Q: The target is a restriction endonuclease type IV Mrr domain-containing protein from the TACK group.

Target sequence: MSCKDANGESVIVQYKRYTSQKVSSPEIQKFIGMMITEYKAKKGIYITTTDFTKPARELAIKHGIELWNGAKIAKLLIEQRKKMQREKSFKPSNLSS

Starting minibinder: QSLEEQFDRAAEAAERNGGNYVFPPDMPPSPEARRALRRFAIRLFMSLPPEERERYIRAYLAQ

Predicted complex (target, then binder):
């Protein structure tokens, strides 16, 4: 069996810090090329502080690239803080909004 | 170097220089690696100017 069936696949992560610009499909194309040629990775995670254009999102999904935008990161931060606060207050086994 | 040290160095470099970073492809998709990645993403998000952070926090809370 090849490493393809095992958990030996490489994963590459790229982070782009933008203030207003969205990640476009040419940028996703560059990431795909880098995954294949420079790192020989079969999976990737693309993180940005803004968002992705619709064509960029479609291209990334087609190539199995996981996307994290600014809203997702904000969600992760807020959920982490809510979990920590609930664990300090009393039993954390019950979920609430 | 451990995966956590690699992420910590990347976070420091990104904060210090305000630049982008490409992580090595050797990171396995374990629960530990994903936790480290979340910590990294949050740390870098917190390095943004407050106005940028508030914009995305408001967008999340408004949904």
């Amino acid at each position: 069996m090849s490493c393809k069936d095992a958990n030996g696949e490489s994963v590459i992560v790229q982070y782009k810090r933008y203030t207003s610009q969205k990640v476009s499909s040419p940028e996703i194309q560059k990431f795909i090329g880098m995954m294949i040629t420079e790192y020989k990775a079969k999976k990737g995670i693309y993180i940005t502080t803004t968002d992705f254009t619709k064509p960029a999102r479609e291209l990334a999904i087609k190539h199995g690239i996981e996307l994290w935008n600014g809203a997702k990161i904000a969600k992760l931060l807020i959920e982490q803080r809510k979990k920590m606060q609930r664990e300090k207050s009393f039993k954390p086994s019950n979920l609430s909004s | 170097q451990s995966l956590e040290e690699q992420f910590d160095r990347a976070a420091e470099a990104a904060e210090r220089n305000g630049g982008n970073y490409v992580f090595p492809p050797d990171m396995p998709p374990s629960p530990e690696a994903r936790r480290a990645l979340r910590r990294f993403a949050i740390r870098l998000f917190m390095s943004l100017p407050p106005e940028e952070r508030e914009r995305y926090i408001r967008a999340y809370l408004a949904q």

All structures and binding outcomes here are computed, not measured.

What does F23Y+R38K do to the binder?

A: The pair is predicted to be neutral. F23, on the binder's strand, lies against target V13 and shares backbone hydrogen bonding with it, whereas tyrosine only grazes it. In helix 2, lysine keeps the contacts R38 has with target W68 and L76, and binder M46 reaches target L77. The starting design remains the running best.

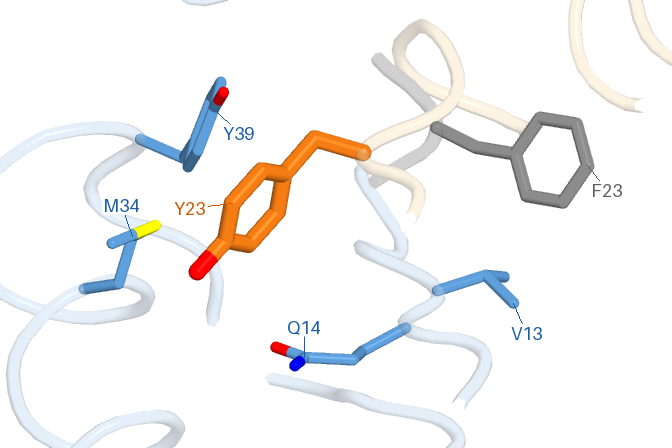
F23Y near target V13, Q14, M34 and Y39, with the old side chain gray, the new one orange and target residues blue. These views use one predicted model apiece and draw its polar contacts as dashes; the description keeps to bonds found in a majority of the models.

Q: How does N20Q+F23P fare?

A: Computed binding goes down, and the binder cannot be placed reliably. Binder N20 has only faint contact with target Y15, K16 and R17. Proline at 23 lacks an amide hydrogen and could disrupt strand pairing with target V13, but neither edit is tested alone.

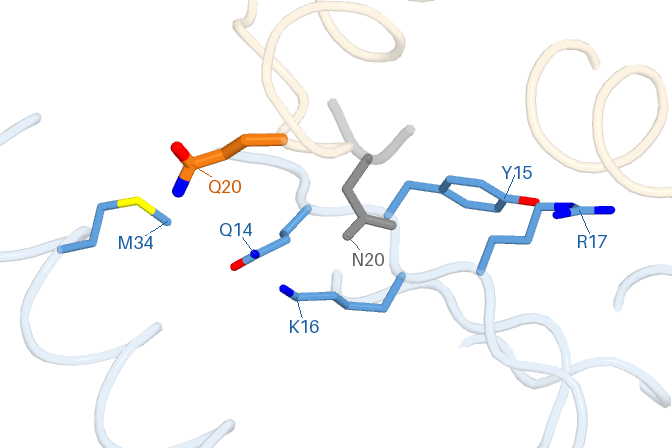
N20Q, laid onto the earlier design's pose, with target Q14, Y15, K16 and R17.

Q: What about F45T, in helix 2?

A: It is predicted to be deleterious, and no dependable pose emerges. The F45 ring rests against I73, A74 and L77 on a target helix. Threonine is smaller, more polar and less suited to a helix, so it probably leaves that hydrophobic patch unfilled.

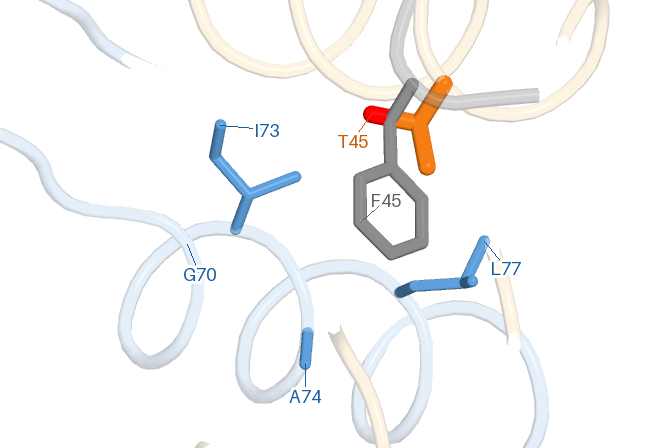
F45T with target G70, I73, A74 and L77.

Q: And A14V, in helix 1?

A: This variant is expected to be a stronger binder and becomes the running best. Alanine makes no steady target contact, while valine reaches target Y15, plausibly burying more of its ring. Binder M46 also meets target L77, although binder V22 leaves target Y39 and binder P25 loses its hydrogen bond to target S10.

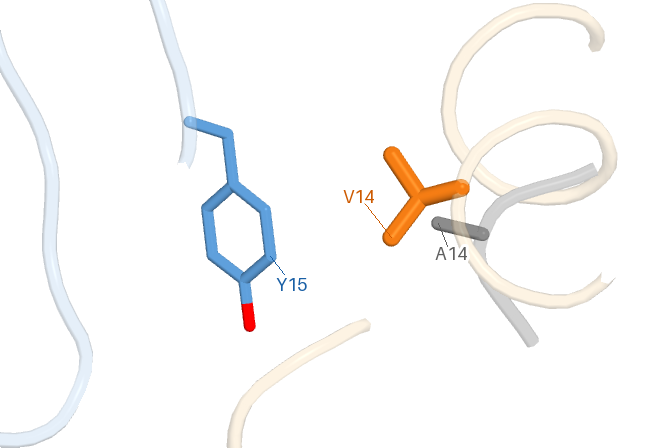
A14V beside target Y15.

Q: What happens with G19D+E52K?

A: It comes out behind in the prediction. G19, in a binder loop, has backbone hydrogen bonding with target R17, which aspartate trades for a light touch on target Y15. In helix 3, E52 skims target R17, Y18 and T19, while lysine settles against T19. Binder S47 gains a hydrogen bond to target R17. The lost backbone bond or a positive charge near that arginine could be responsible.

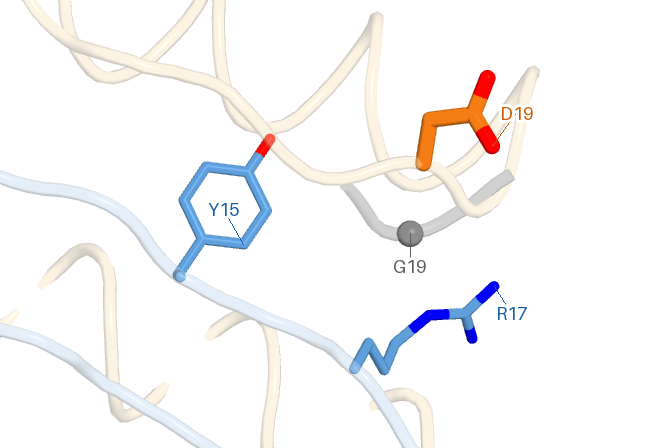
G19D with target Y15 and R17.

Q: What does V22A do?

A: Computed binding drops. Valine on the binder's strand nestles against target I12, Q14 and M34, whereas alanine only brushes V13 and Q14. Binder G19 and N20 also lose hydrogen bonds to target R17 and Q14, while binder M27 gains backbone pairing with target V11. In this background, the smaller side chain seems to loosen one end of the strand.

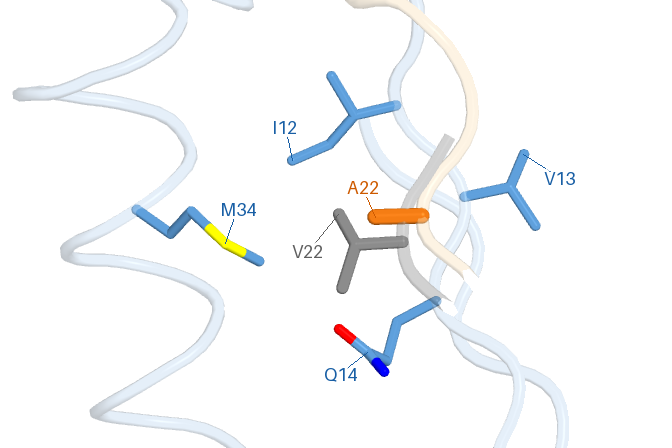
V22A with target I12, V13, Q14 and M34.

Q: How about N20D?

A: It is predicted to be harmless but no help, so it is not kept. Like asparagine, aspartate hydrogen-bonds to target Q14 and lies along K16, and it adds a salt bridge to that lysine. Binder P25 regains its bond to target S10. An exposed charge pair may earn little, since both partners give up water to form it.

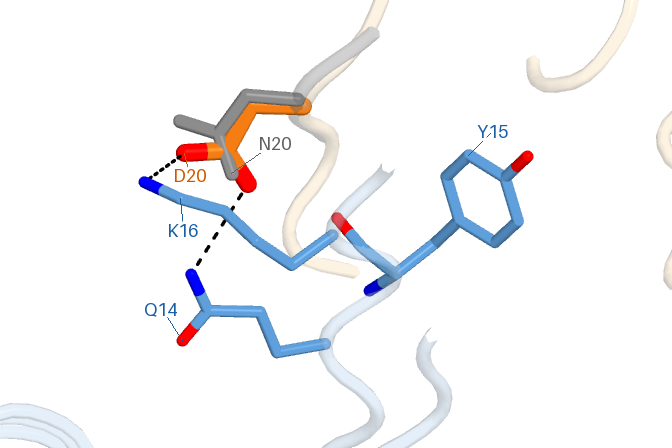
N20D with target Q14, Y15 and K16.

Q: What does F45T do now that V14 is present?

A: It falls far behind in the prediction, again without a trustworthy pose. Valine at 14 apparently cannot make up for removing the ring that covers target I73, A74 and L77.

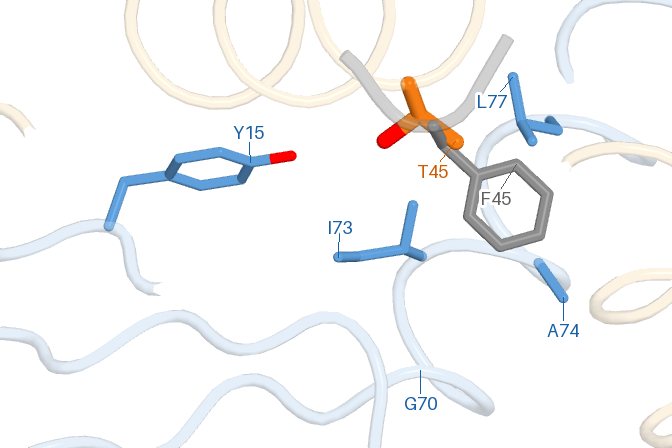
F45T with target Y15, G70, I73, A74 and L77.

Q: And L48F, in the loop after helix 2?

A: The variant is expected to be a weaker binder. Phenylalanine touches the same target residues as leucine, R17 and T49, while binder V22 loses target I12. The bulkier ring finds no new partner and may nudge the binder out of position.

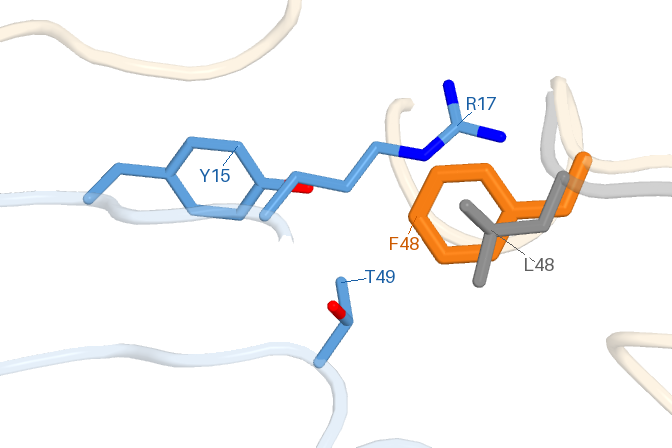
L48F with target Y15, R17 and T49.

Q: What comes of D26K, on the strand?

A: Computed binding goes up, and K26 joins V14 in the running best. Aspartate hardly reaches target S2, whereas lysine lies against target S10 and I12. Binder M27 gains backbone pairing with target V11 and binder P29 meets target E9, though binder V22 loses I12. The longer side chain may help seat this end of the strand.

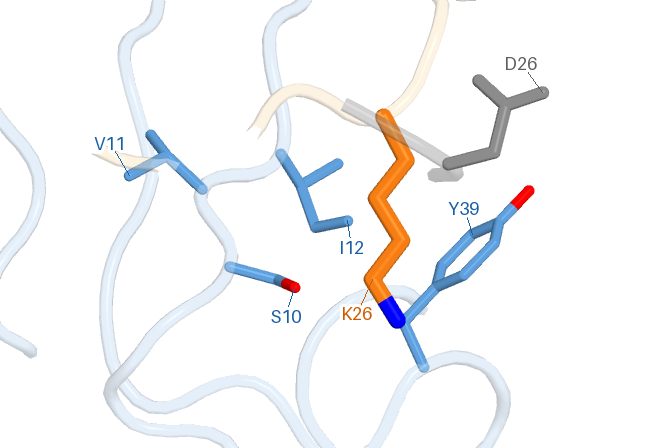
D26K, with the old binder laid onto the new pose, near target S10, V11, I12 and Y39.

Q: What about R38L?

A: It is predicted to be harmful. Leucine touches target W68 and L76 just as arginine does, so the contacts don't explain the loss. Perhaps a long side chain with a charged tip suits this spot, which would fit lysine being tolerated alongside F23Y.

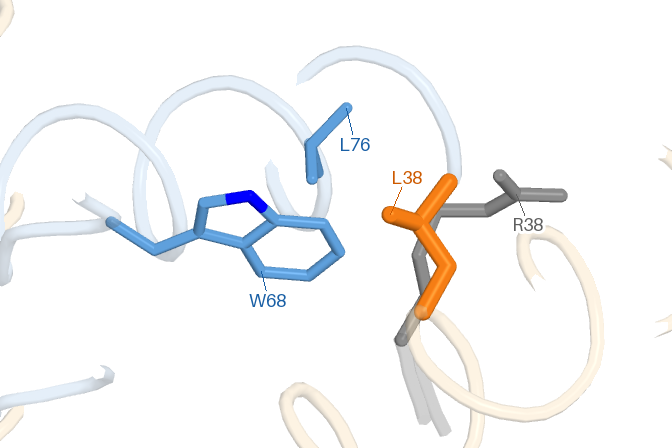
R38L with target W68 and L76.

Q: How does K26S+L44P do?

A: Computed binding falls sharply. Serine gives up lysine's hold on target S10 and I12, only grazing S10 and V11. Binder M27 loses its backbone pairing with target V11 and its contact with V13, and binder L37 leaves target I45. Proline at 44 still touches target Y15, and binder F40 and A41 gain contacts around target I47 and Y15, but proline is likely to distort helix 2. Either edit could contribute.

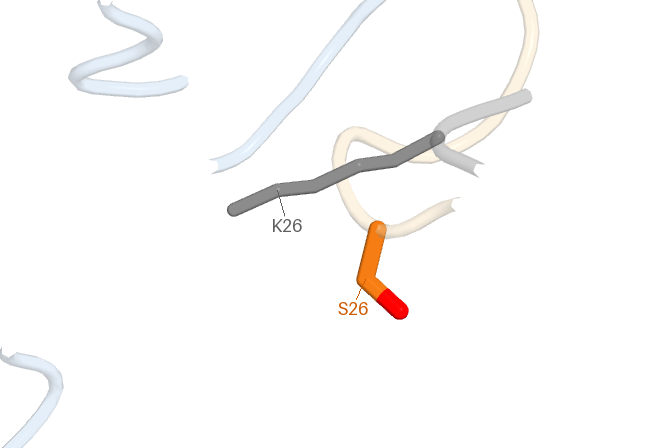
K26S, with the old binder laid onto the new pose and no target residue close enough to draw.

Q: What happens when N20D+V22A are combined?

A: Together they are predicted to be beneficial, and both enter the running best. The contacts don't show why. Position 20 stays loosely near target K16, adding a faint touch on Y15, and position 22 stays loosely near target Q14. Binder M27 and P29 lose contacts with target V11 and E9.

Separately, before K26 was present, N20D was neutral and V22A harmful. Valine has already lost its close contacts in this background, so trimming it may cost less, but neither edit can take the credit.

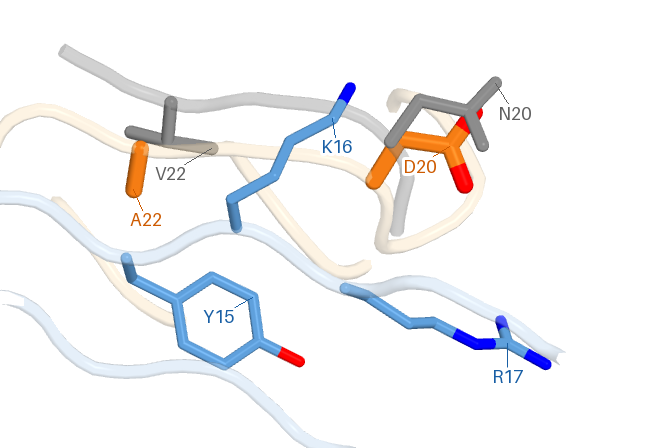
N20D+V22A with target Y15, K16 and R17.

Q: And P25V?

A: It comes out ahead in the prediction and is carried forward. Proline only skims target V13, while valine sits against target V11 and pairs with its backbone. Valine favors strands and supplies the amide hydrogen that proline lacks, which probably extends the sheet shared by the two proteins. Binder L37 loses contact with target I45.

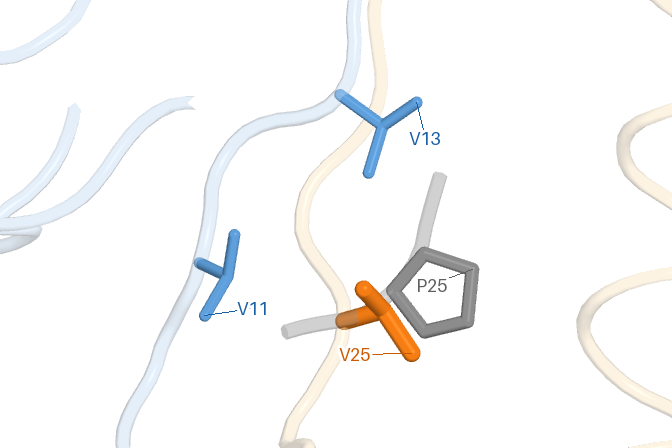
P25V, with the old binder laid onto the new pose, beside target V11 and V13.

Q: What does K26E do?

A: Computed binding holds about level, so lysine stays. K26 now only brushes target N7 through S10, and glutamate rests against S10. Since reversing the charge changes so little, the earlier gain from D26K may owe more to length or strand preference than to positive charge.

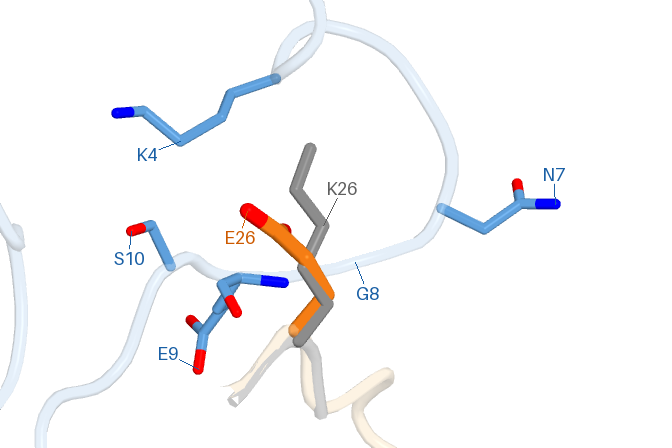
K26E with target K4, N7, G8, E9 and S10.

Q: How about Q6R+K26E?

A: This is predicted to be neutral, and the running best is unchanged. Position 6, in helix 1, has no steady target contact as glutamine or arginine. Glutamate at 26 just skims target G8 and E9, much as lysine does.

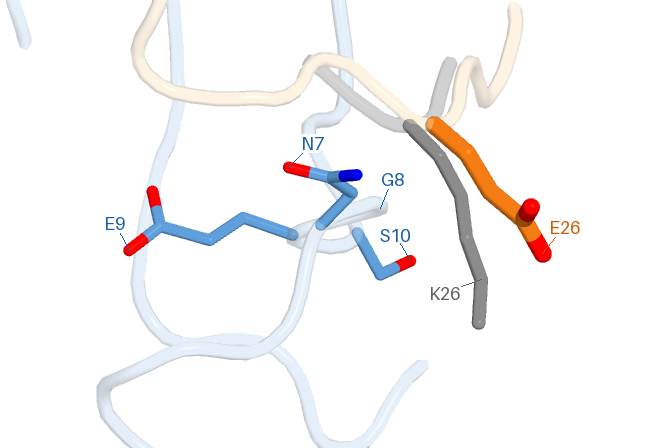
K26E with target N7, G8, E9 and S10.

Q: What about P24V?

A: The variant is expected to bind about as well and is not adopted. Valine keeps proline's contact with target Y39 and adds I12. Binder M27 gains contact with target V11 while binder V25 stops resting against it, so the changes may cancel. Unlike at 25, replacing proline here brings no new backbone pairing.

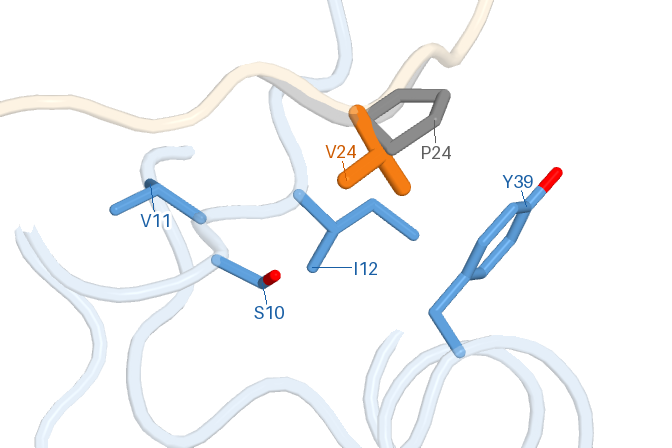
P24V with target S10, V11, I12 and Y39.

Q: And P49Y, in the loop before helix 3?

A: It is predicted to be deleterious. Both residues only graze target R17, and binder Y56 gains a hydrogen bond to the backbone of target T49, so the contacts offer no explanation. Proline may help by stiffening the turn into helix 3.

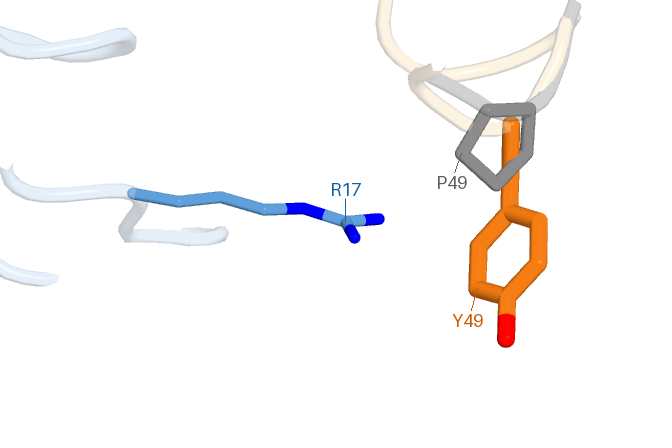
P49Y near target R17.

Q: What does P24V+K26E give?

A: The pair comes out behind in the prediction, though each edit alone is neutral. Valine touches target M34 as well as Y39. Glutamate gains a salt bridge to target K4, a hydrogen bond to S10 and contacts with C3, I12 and Y39, and binder M27 meets target V11.

However, binder A22 loses target M34, binder V25 no longer rests against target V11, and binder R55 loses its hydrogen bond to the backbone of target T19. The new contacts may pull the binder away from a better overall fit.

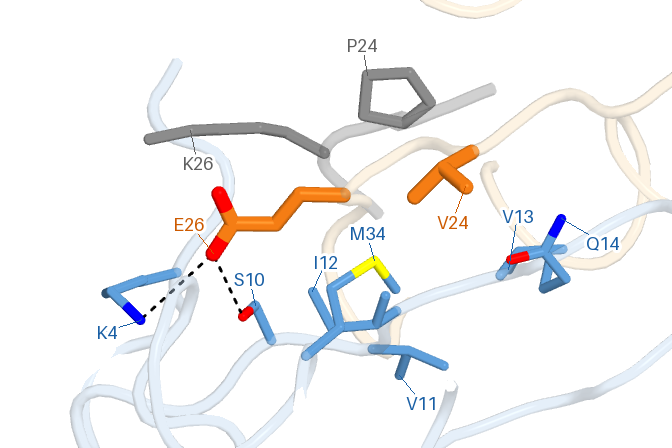
P24V+K26E, with the old binder laid onto the new pose, near target K4, S10, V11, I12 and M34.

Q: Which design is best overall?

A: The one carrying A14V+N20D+V22A+P25V+D26K. It comes out far ahead of the start in the prediction, with a confidently modelled interface.

Its sequence: QSLEEQFDRAAEAVERNGGDYAFPVKMPPSPEARRALRRFAIRLFMSLPPEERERYIRAYLAQ

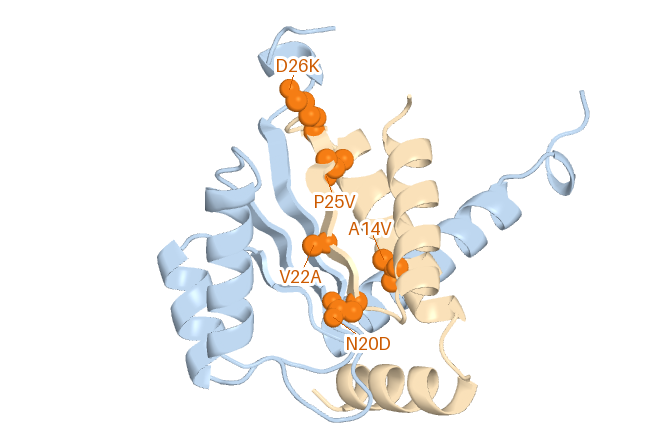
The final complex, with the target pale blue, the binder pale orange and side chains that differ from the start as orange spheres.

Q: What does this target want from a binder?

A: The predictions favor a strand that pairs along the target's own. In the final model, the backbones of binder G19, Y21, F23, V25 and M27 bond with those of target R17, Y15, V13, V11 and E9. Valine suits position 25 better than proline, and a long side chain such as lysine or glutamate suits 26. D20, which here bonds to target Q14 and K16, and the small A22 are favored as a pair.

They also favor hydrophobic cover beside that strand. Binder V14 and L44 meet target Y15, and a large nonpolar side chain at 45 covers target I73, A74 and L77. Binder L37, A41, I42, M46, Y60 and L61 extend the cover from target W68 to I78, though these positions are untested. A long, basic residue at 38 lies over target W68 and L76, and binder R34 and E52 form salt bridges with target E66 and R17.

The predictions disfavor threonine at 45, leucine at 38, and aromatic rings at 48 or 49. Variants containing proline at 23 or 44, or G19D+E52K, also fall behind, though those edits are never isolated. Combinations need their own evaluation, because an edit's predicted effect can change with its neighbors, and added contacts do not always raise computed binding.